# Minibinder variants against a Haloarcula HMA domain-containing protein

A tryptophan stands out on one helix of the target, an HMA domain-containing protein from Haloarcula. It shares a mostly helical site with small hydrophobic residues, a tyrosine and several arginines. The binder is a 78-residue minibinder. All structures and outcomes here are computed by structure prediction, with no binding measured.

Target sequence: MSSEITVEGVTTAEVSELKRAVRGNTGVDIVEANAETVELVGEQEGLRELDRTLWVRELAANQYGQPSLASVDRSVRTQLRKAV

Starting binder sequence: SIIPLLPALLELVQSPSADSEGAMEAIEIALRAILKYAKENGGYSEEEKKYLREIIEILKDKKRYSDLLEKIKKYVNQ

Co-folded model of the target and the binder:
Amino acid sequence: MSSEITVEGVTTAEVSELKRAVRGNTGVDIVEANAETVELVGEQEGLRELDRTLWVRELAANQYGQPSLASVDRSVRTQLRKAV
Amino acid sequence: SIIPLLPALLELVQSPSADSEGAMEAIEIALRAILKYAKENGGYSEEEKKYLREIIEILKDKKRYSDLLEKIKKYVNQ
């Protein structure tokens, strides 16, 4: 079963960081990305694995004082938690 | 504080996708944050050490993390 997740209000840099987090996750694809919006499609297990990756990134970024990176991971995770 | 990070990292390193490039980068970032924390605080609490011993055992055979793990181990073993 696949779920679609749409995240709005993202910058080009934030989309790039999200693409890095998805790399190698065969259960998730980025199907549309533009200047303000990204759309993800994935199976439930792939989305859970992405959630784990983003959670670790968010917490580590907060430790380094990079709140903008932590904010995009948090926004995506909010949508992921609705789907899984 | 690294207390929220340690259980999250332990879960990630045990994950089926732990070897994906995205997960490996997240693990590396987390290990750097954990090392930075020890340098700023003079080490880890006993609770933090318990998590770190498990994480180190899981990652010990992966060359990608060996330098970071060696530095972290010095604080865990003090």

The binder's first helix lies against target Arg52, Trp55, Val56 and Leu59. A loop passes target Glu49 and Gly24, and the second helix runs from target Arg23 to Tyr64. Every mutation is in the binder, and each variant is compared with the template, the best design so far.

## Variant 1

Mutating glycine 22 to lysine is predicted to impair binding severely. Gly22, early in the second helix, forms a backbone-to-backbone hydrogen bond with target Arg23, whereas the variant has no reliable docked structure. So close an approach probably leaves little room for a side chain.

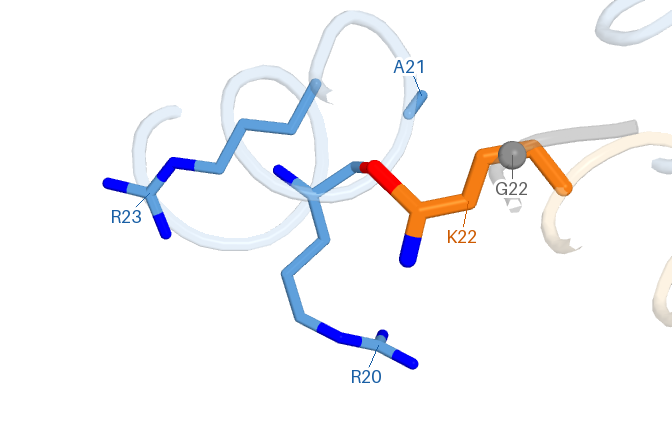
Glycine 22 to lysine near target Arg20, Ala21 and Arg23, with the old side chain gray, the new one orange and target residues blue. Only one of the repeated predictions is pictured each time, with dashes for its possible hydrogen bonds; the text goes by what most predictions agree on, which may be fewer bonds.

## Variant 2

With alanine 30 changed to proline, predicted affinity decreases sharply. Ala30 only grazes target Val56 and Ala60, and the model cannot place the variant with confidence. Proline lacks a backbone amide hydrogen and may distort the second helix.

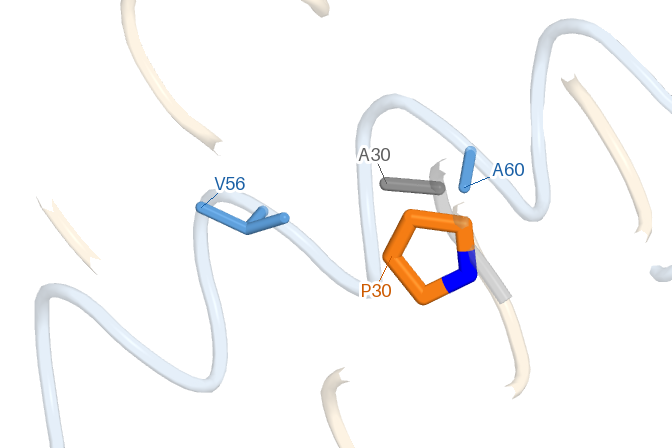
Alanine 30 to proline, with target Val56 and Ala60.

## Variant 3

Alanine 23 to tyrosine is computed to be strongly unfavorable. The alanine just reaches target Thr53, while the ring packs against both Thr53 and Glu49. However, binder Ser15 and Ser17 lose target Glu49, and binder Pro4 leaves target Leu59. The added bulk appears to displace the binder's loop.

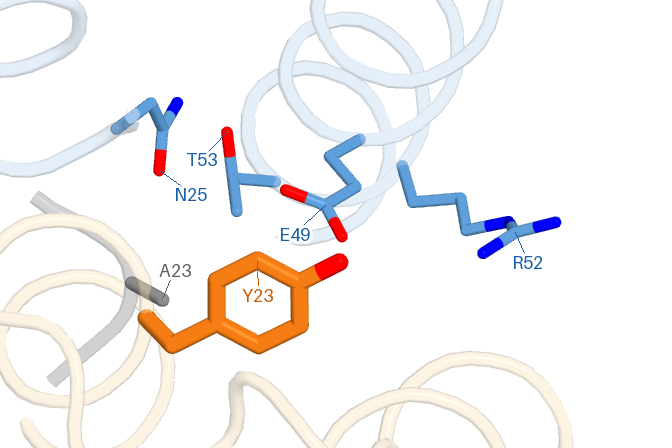
Alanine 23 to tyrosine, with target Asn25, Glu49, Arg52 and Thr53.

## Variant 4

Combining glutamate 21 to tryptophan, glycine 22 to glutamate and alanine 23 to leucine is predicted to be highly deleterious. The original residues meet target Arg23 and, faintly, Thr53; no dependable complex emerges for the variant. Crowding at the start of the second helix is plausible, although the mutations cannot be separated.

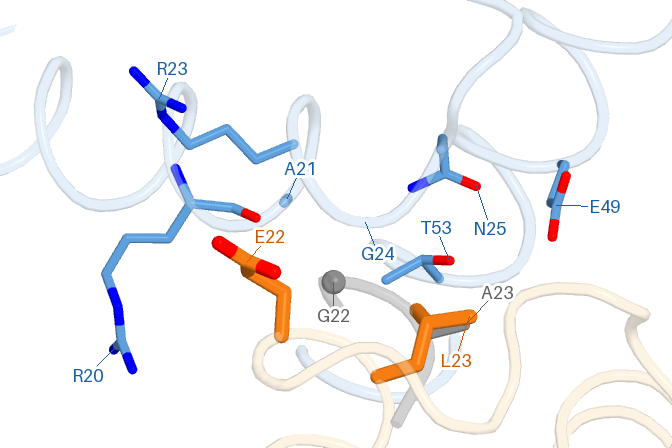
Glycine 22 to glutamate and alanine 23 to leucine, with target residues including Arg23, Glu49 and Thr53.

## Variant 5

A variant carrying glutamate 25 to glutamine, arginine 32 to phenylalanine and alanine 33 to glycine is predicted to bind worse. Gln25 trades a salt bridge with target Arg20 for packing there and a hydrogen bond to target Arg57. Phe32 loses the arginine's contact with target Tyr64. Gly33 keeps a backbone hydrogen bond to Tyr64 but no longer packs on target Ala60, Gln63 or Tyr64. Any of these losses could contribute.

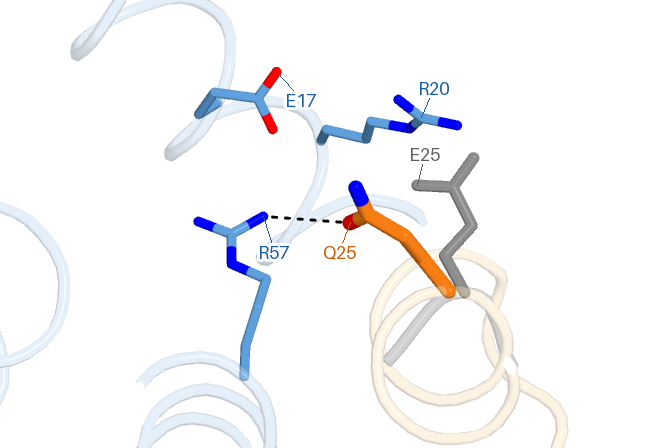
Glutamate 25 to glutamine, with target Glu17, Arg20 and Arg57.

## Variant 6

Leucine 5 to histidine is predicted to impair binding greatly. On the first helix, Leu5 covers target Val56 and Leu59. Histidine keeps Leu59 but shifts toward target Trp55 and Glu58, while binder Leu9 picks up Val56. A polar ring probably suits this hydrophobic patch less well.

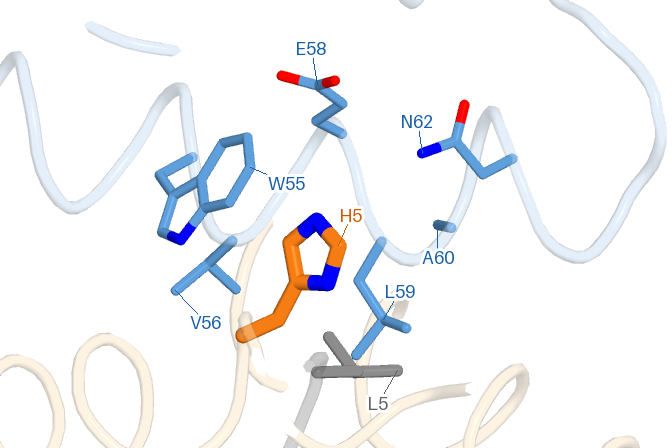
Leucine 5 to histidine, with target residues including Trp55, Val56, Glu58 and Leu59.

## Variant 7

Together, glutamate 11 to aspartate, serine 20 to aspartate and tyrosine 37 to phenylalanine are predicted to improve binding. Asp11 retains the salt bridge to target Arg52 but not the packing. Asp20, in the loop, still rests on target Gly24, and Phe37 remains marginal to target Gln63. Extra negative charge may suit the arginine-rich site, but the contacts do not explain the gain. All three mutations enter the template.

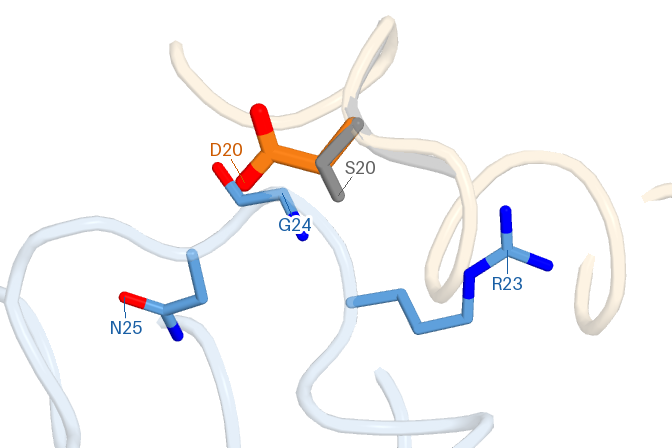
Serine 20 to aspartate, with target Arg23, Gly24 and Asn25.

## Variant 8

Alanine 8 to leucine is predicted to be neutral. Leucine keeps the first helix's contact with target Trp55 and adds Leu59. Binder Ile29 gains target Arg57, but binder Pro4, Ala26 and Lys36 lose packing, so the changes may cancel. The template retains alanine.

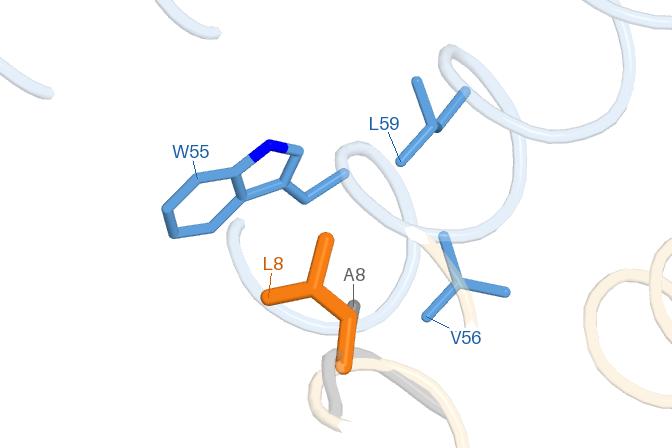
Alanine 8 to leucine, with target Trp55, Val56 and Leu59.

## Variant 9

Predicted affinity decreases steeply on changing alanine 30 to valine. Valine makes firmer contact with target Val56, yet binder Leu5 and Ala33 lose target Ala60, and binder Pro4 loses target Leu59. Even this modest branch may wedge the helices away from the target.

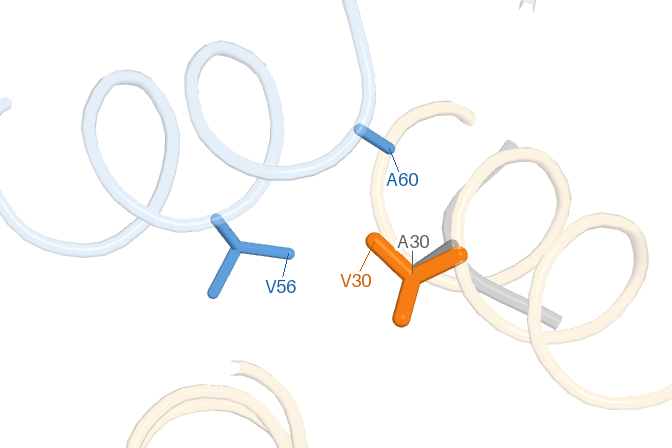
Alanine 30 to valine, with target Val56 and Ala60.

## Variant 10

Isoleucine 2 to valine, serine 15 to glutamate and glutamate 25 to aspartate are jointly computed to be unfavorable. Val2 packs more closely on target Gln63, and Asp25 preserves the salt bridge to target Arg20. Glu15 gives up serine's hydrogen bond to target Glu49 and pairs with target Arg52, which binder Asp11 loses. The two binder carboxylates may compete, though no mutation is isolated here.

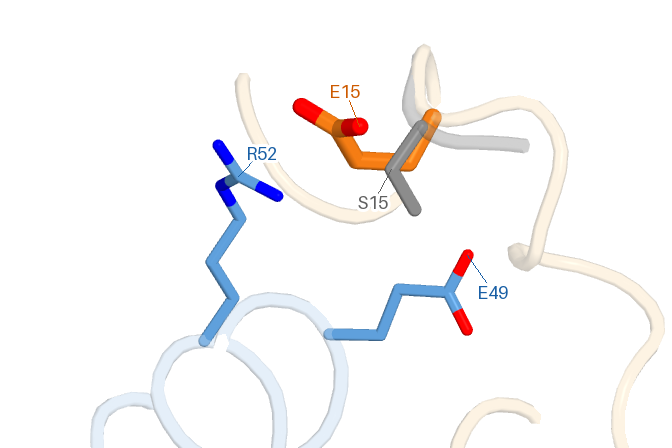
Serine 15 to glutamate, with target Glu49 and Arg52.

## Variant 11

With leucine 5 to glutamate, aspartate 20 to phenylalanine and alanine 30 to glycine, the design is predicted to bind much worse. Glu5 keeps target Leu59 but loses Val56 and Ala60. Phe20 extends from target Gly24 to Asn25, and Gly30 only brushes target Val56. Charge on the hydrophobic patch and a glycine-loosened helix are both possible causes.

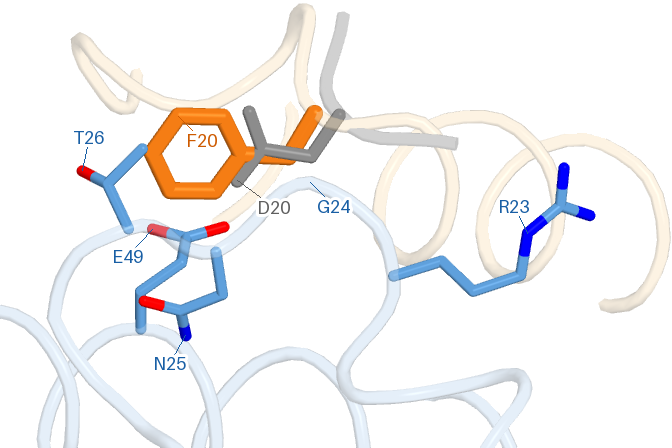
Aspartate 20 to phenylalanine, with target residues including Gly24 and Asn25.

## Variant 12

Leucine 5 to proline, glycine 22 to histidine and glutamate 25 to serine are together predicted to be severely deleterious. The template uses these positions for hydrophobic packing, the backbone bond to target Arg23 and the salt bridge to target Arg20, respectively. The variant's placement is too uncertain to assign contacts.

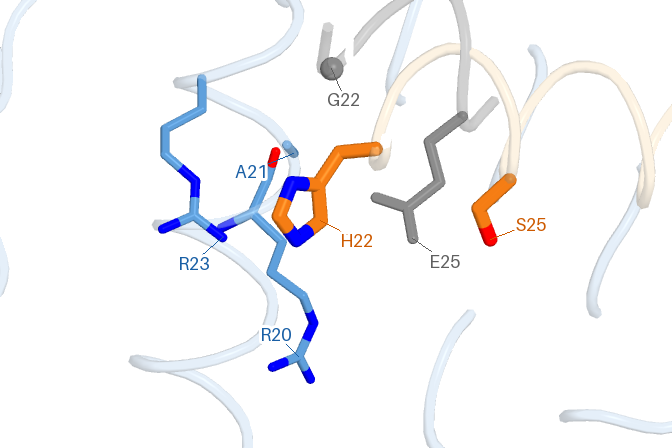
Glycine 22 to histidine and glutamate 25 to serine, with target Arg20, Ala21 and Arg23.

## Variant 13

For leucine 5 to threonine, serine 17 to threonine and alanine 33 to asparagine combined, predicted affinity decreases markedly. Thr5 exchanges hydrophobic packing for a hydrogen bond to target Gln63, while Thr17 keeps serine's contacts with target Glu49. Asn33 hydrogen-bonds to the backbone of target Ala60 instead of packing on it, and binder Asp20 gains bonds to target Thr26. These polar contacts seem not to compensate for the lost packing.

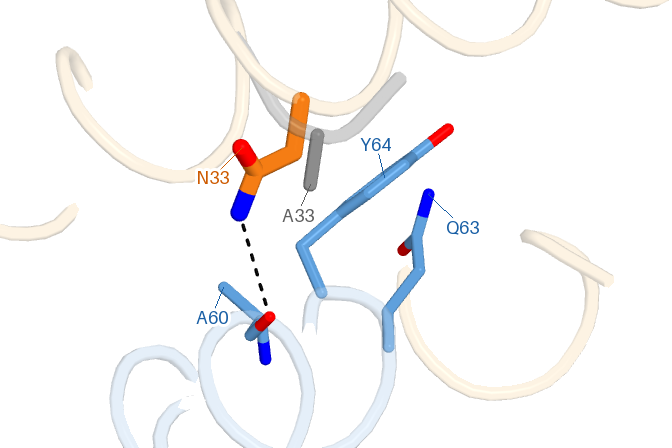
Alanine 33 to asparagine, with target Ala60, Gln63 and Tyr64.

## Variant 14

Alanine 33 to glutamate is computed to be very unfavorable. Ala33 nestles against target Ala60 and Tyr64, and the variant yields no trustworthy binding geometry. A long, charged side chain probably fits poorly in this close-packed spot.

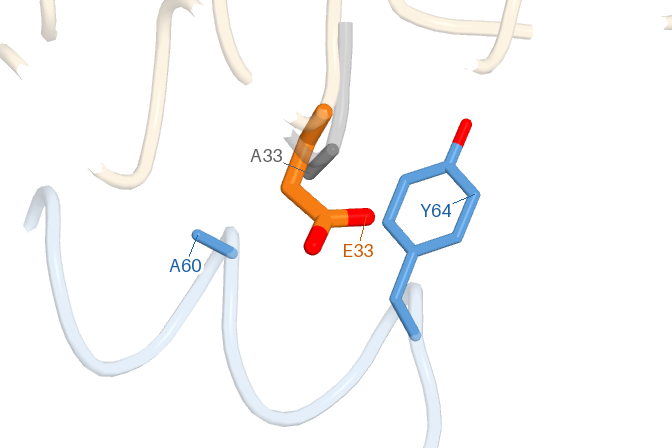
Alanine 33 to glutamate, with target Ala60 and Tyr64.

## Variant 15

Changing lysine 36 to aspartate is predicted to impair binding substantially. Lysine lies against target Tyr64, which the shorter aspartate scarcely reaches. Variant 8 loses this packing without a predicted penalty, so charge reversal or aspartate's low helix propensity may matter more.

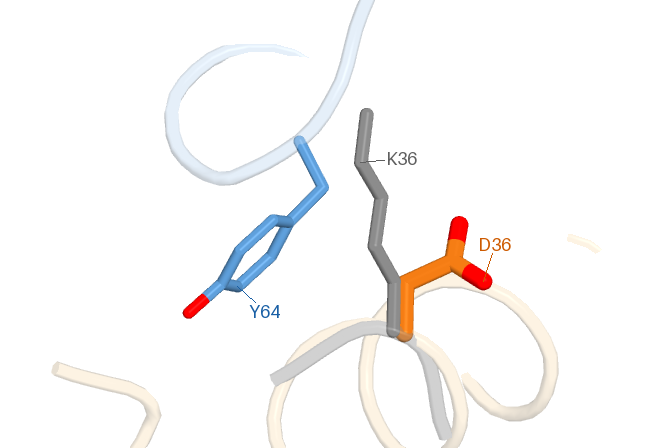
Lysine 36 to aspartate, with target Tyr64.

## Variant 16

The alanine 8 to tryptophan variant is predicted to bind far worse. Alanine packs on target Trp55, but no confident complex is obtained with the new ring. Since leucine is tolerated, the space probably accepts moderate bulk but not an indole.

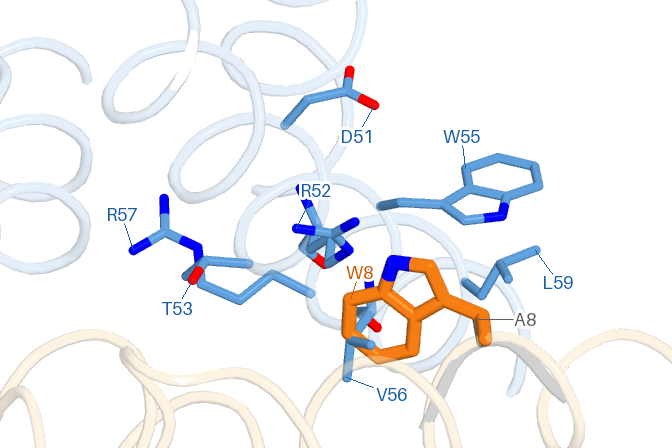
Alanine 8 to tryptophan, laid onto the template's pose, with target residues including Trp55, Val56 and Leu59.

## Variant 17

Glutamate 25 to aspartate, alone, is predicted to be neutral. The shorter acid still forms the salt bridge with target Arg20, and binder Ile29 gains target Arg57. This suggests that the penalty in variant 10 involves its other mutations. The template keeps glutamate.

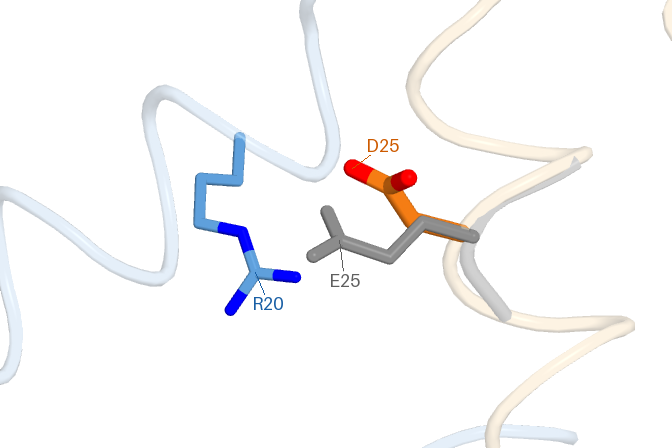
Glutamate 25 to aspartate, with target Arg20.

## Variant 18

Alanine 30 to phenylalanine is predicted to be strongly deleterious. Alanine's light contact with target Val56 and Ala60 gives way to a complex that cannot be modelled reliably. As with valine, a lack of space is the likely reason.

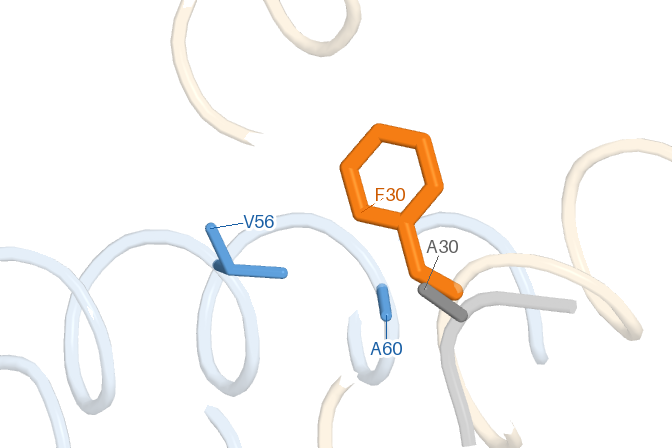
Alanine 30 to phenylalanine, with target Val56 and Ala60.

## Variant 19

On mutating isoleucine 29 to phenylalanine, predicted affinity increases. Isoleucine only skims target Arg57 and Ala60, whereas the ring packs against target Ala60, Ala61, Tyr64 and Leu69, apparently filling an unused hydrophobic recess. Binder Glu25 adds a salt bridge to target Arg23, although binder Pro4 leaves target Leu59. The mutation is retained.

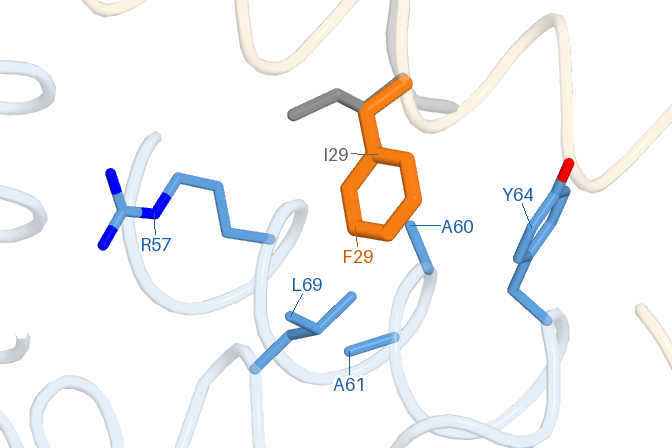
Isoleucine 29 to phenylalanine, with target Arg57, Ala60, Ala61, Tyr64 and Leu69.

## Final design and target preferences

Variant 19 is the best design overall, carrying Asp11, Asp20, Phe29 and Phe37. Its interface is modelled confidently, and it is predicted to bind much better than the starting design.

Final binder sequence: SIIPLLPALLDLVQSPSADDEGAMEAIEFALRAILKFAKENGGYSEEEKKYLREIIEILKDKKRYSDLLEKIKKYVNQ

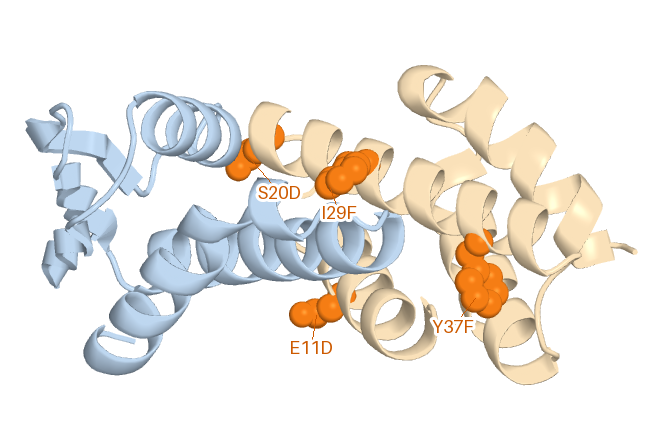
The final complex, with the target pale blue, the binder pale orange and side chains that differ from the start as orange spheres.

The predictions favor a hydrophobic center, with binder Leu5 on target Leu59 and Ala60, and binder Phe29 reaching target Tyr64 and Leu69. Binder Leu12, never varied, covers target Thr53 and Val56. Binder position 8 accepts alanine or leucine against target Trp55.

Around this center, the predictions favor acids at binder positions 11 and 25, facing target Arg52 and Arg20, with either length tolerated. The best design also keeps its loop serines 15 and 17 hydrogen-bonded to target Glu49, and its Lys36 beside target Tyr64.

Where the binder approaches closely, the predictions favor glycine at 22 and alanine at 23, 30 and 33. They disfavor larger side chains at those positions, proline at 30, polar residues at 5, tryptophan at 8 and aspartate at 36. A light contact does not by itself indicate spare room: phenylalanine is computed to be favorable at binder position 29 and strongly unfavorable at 30.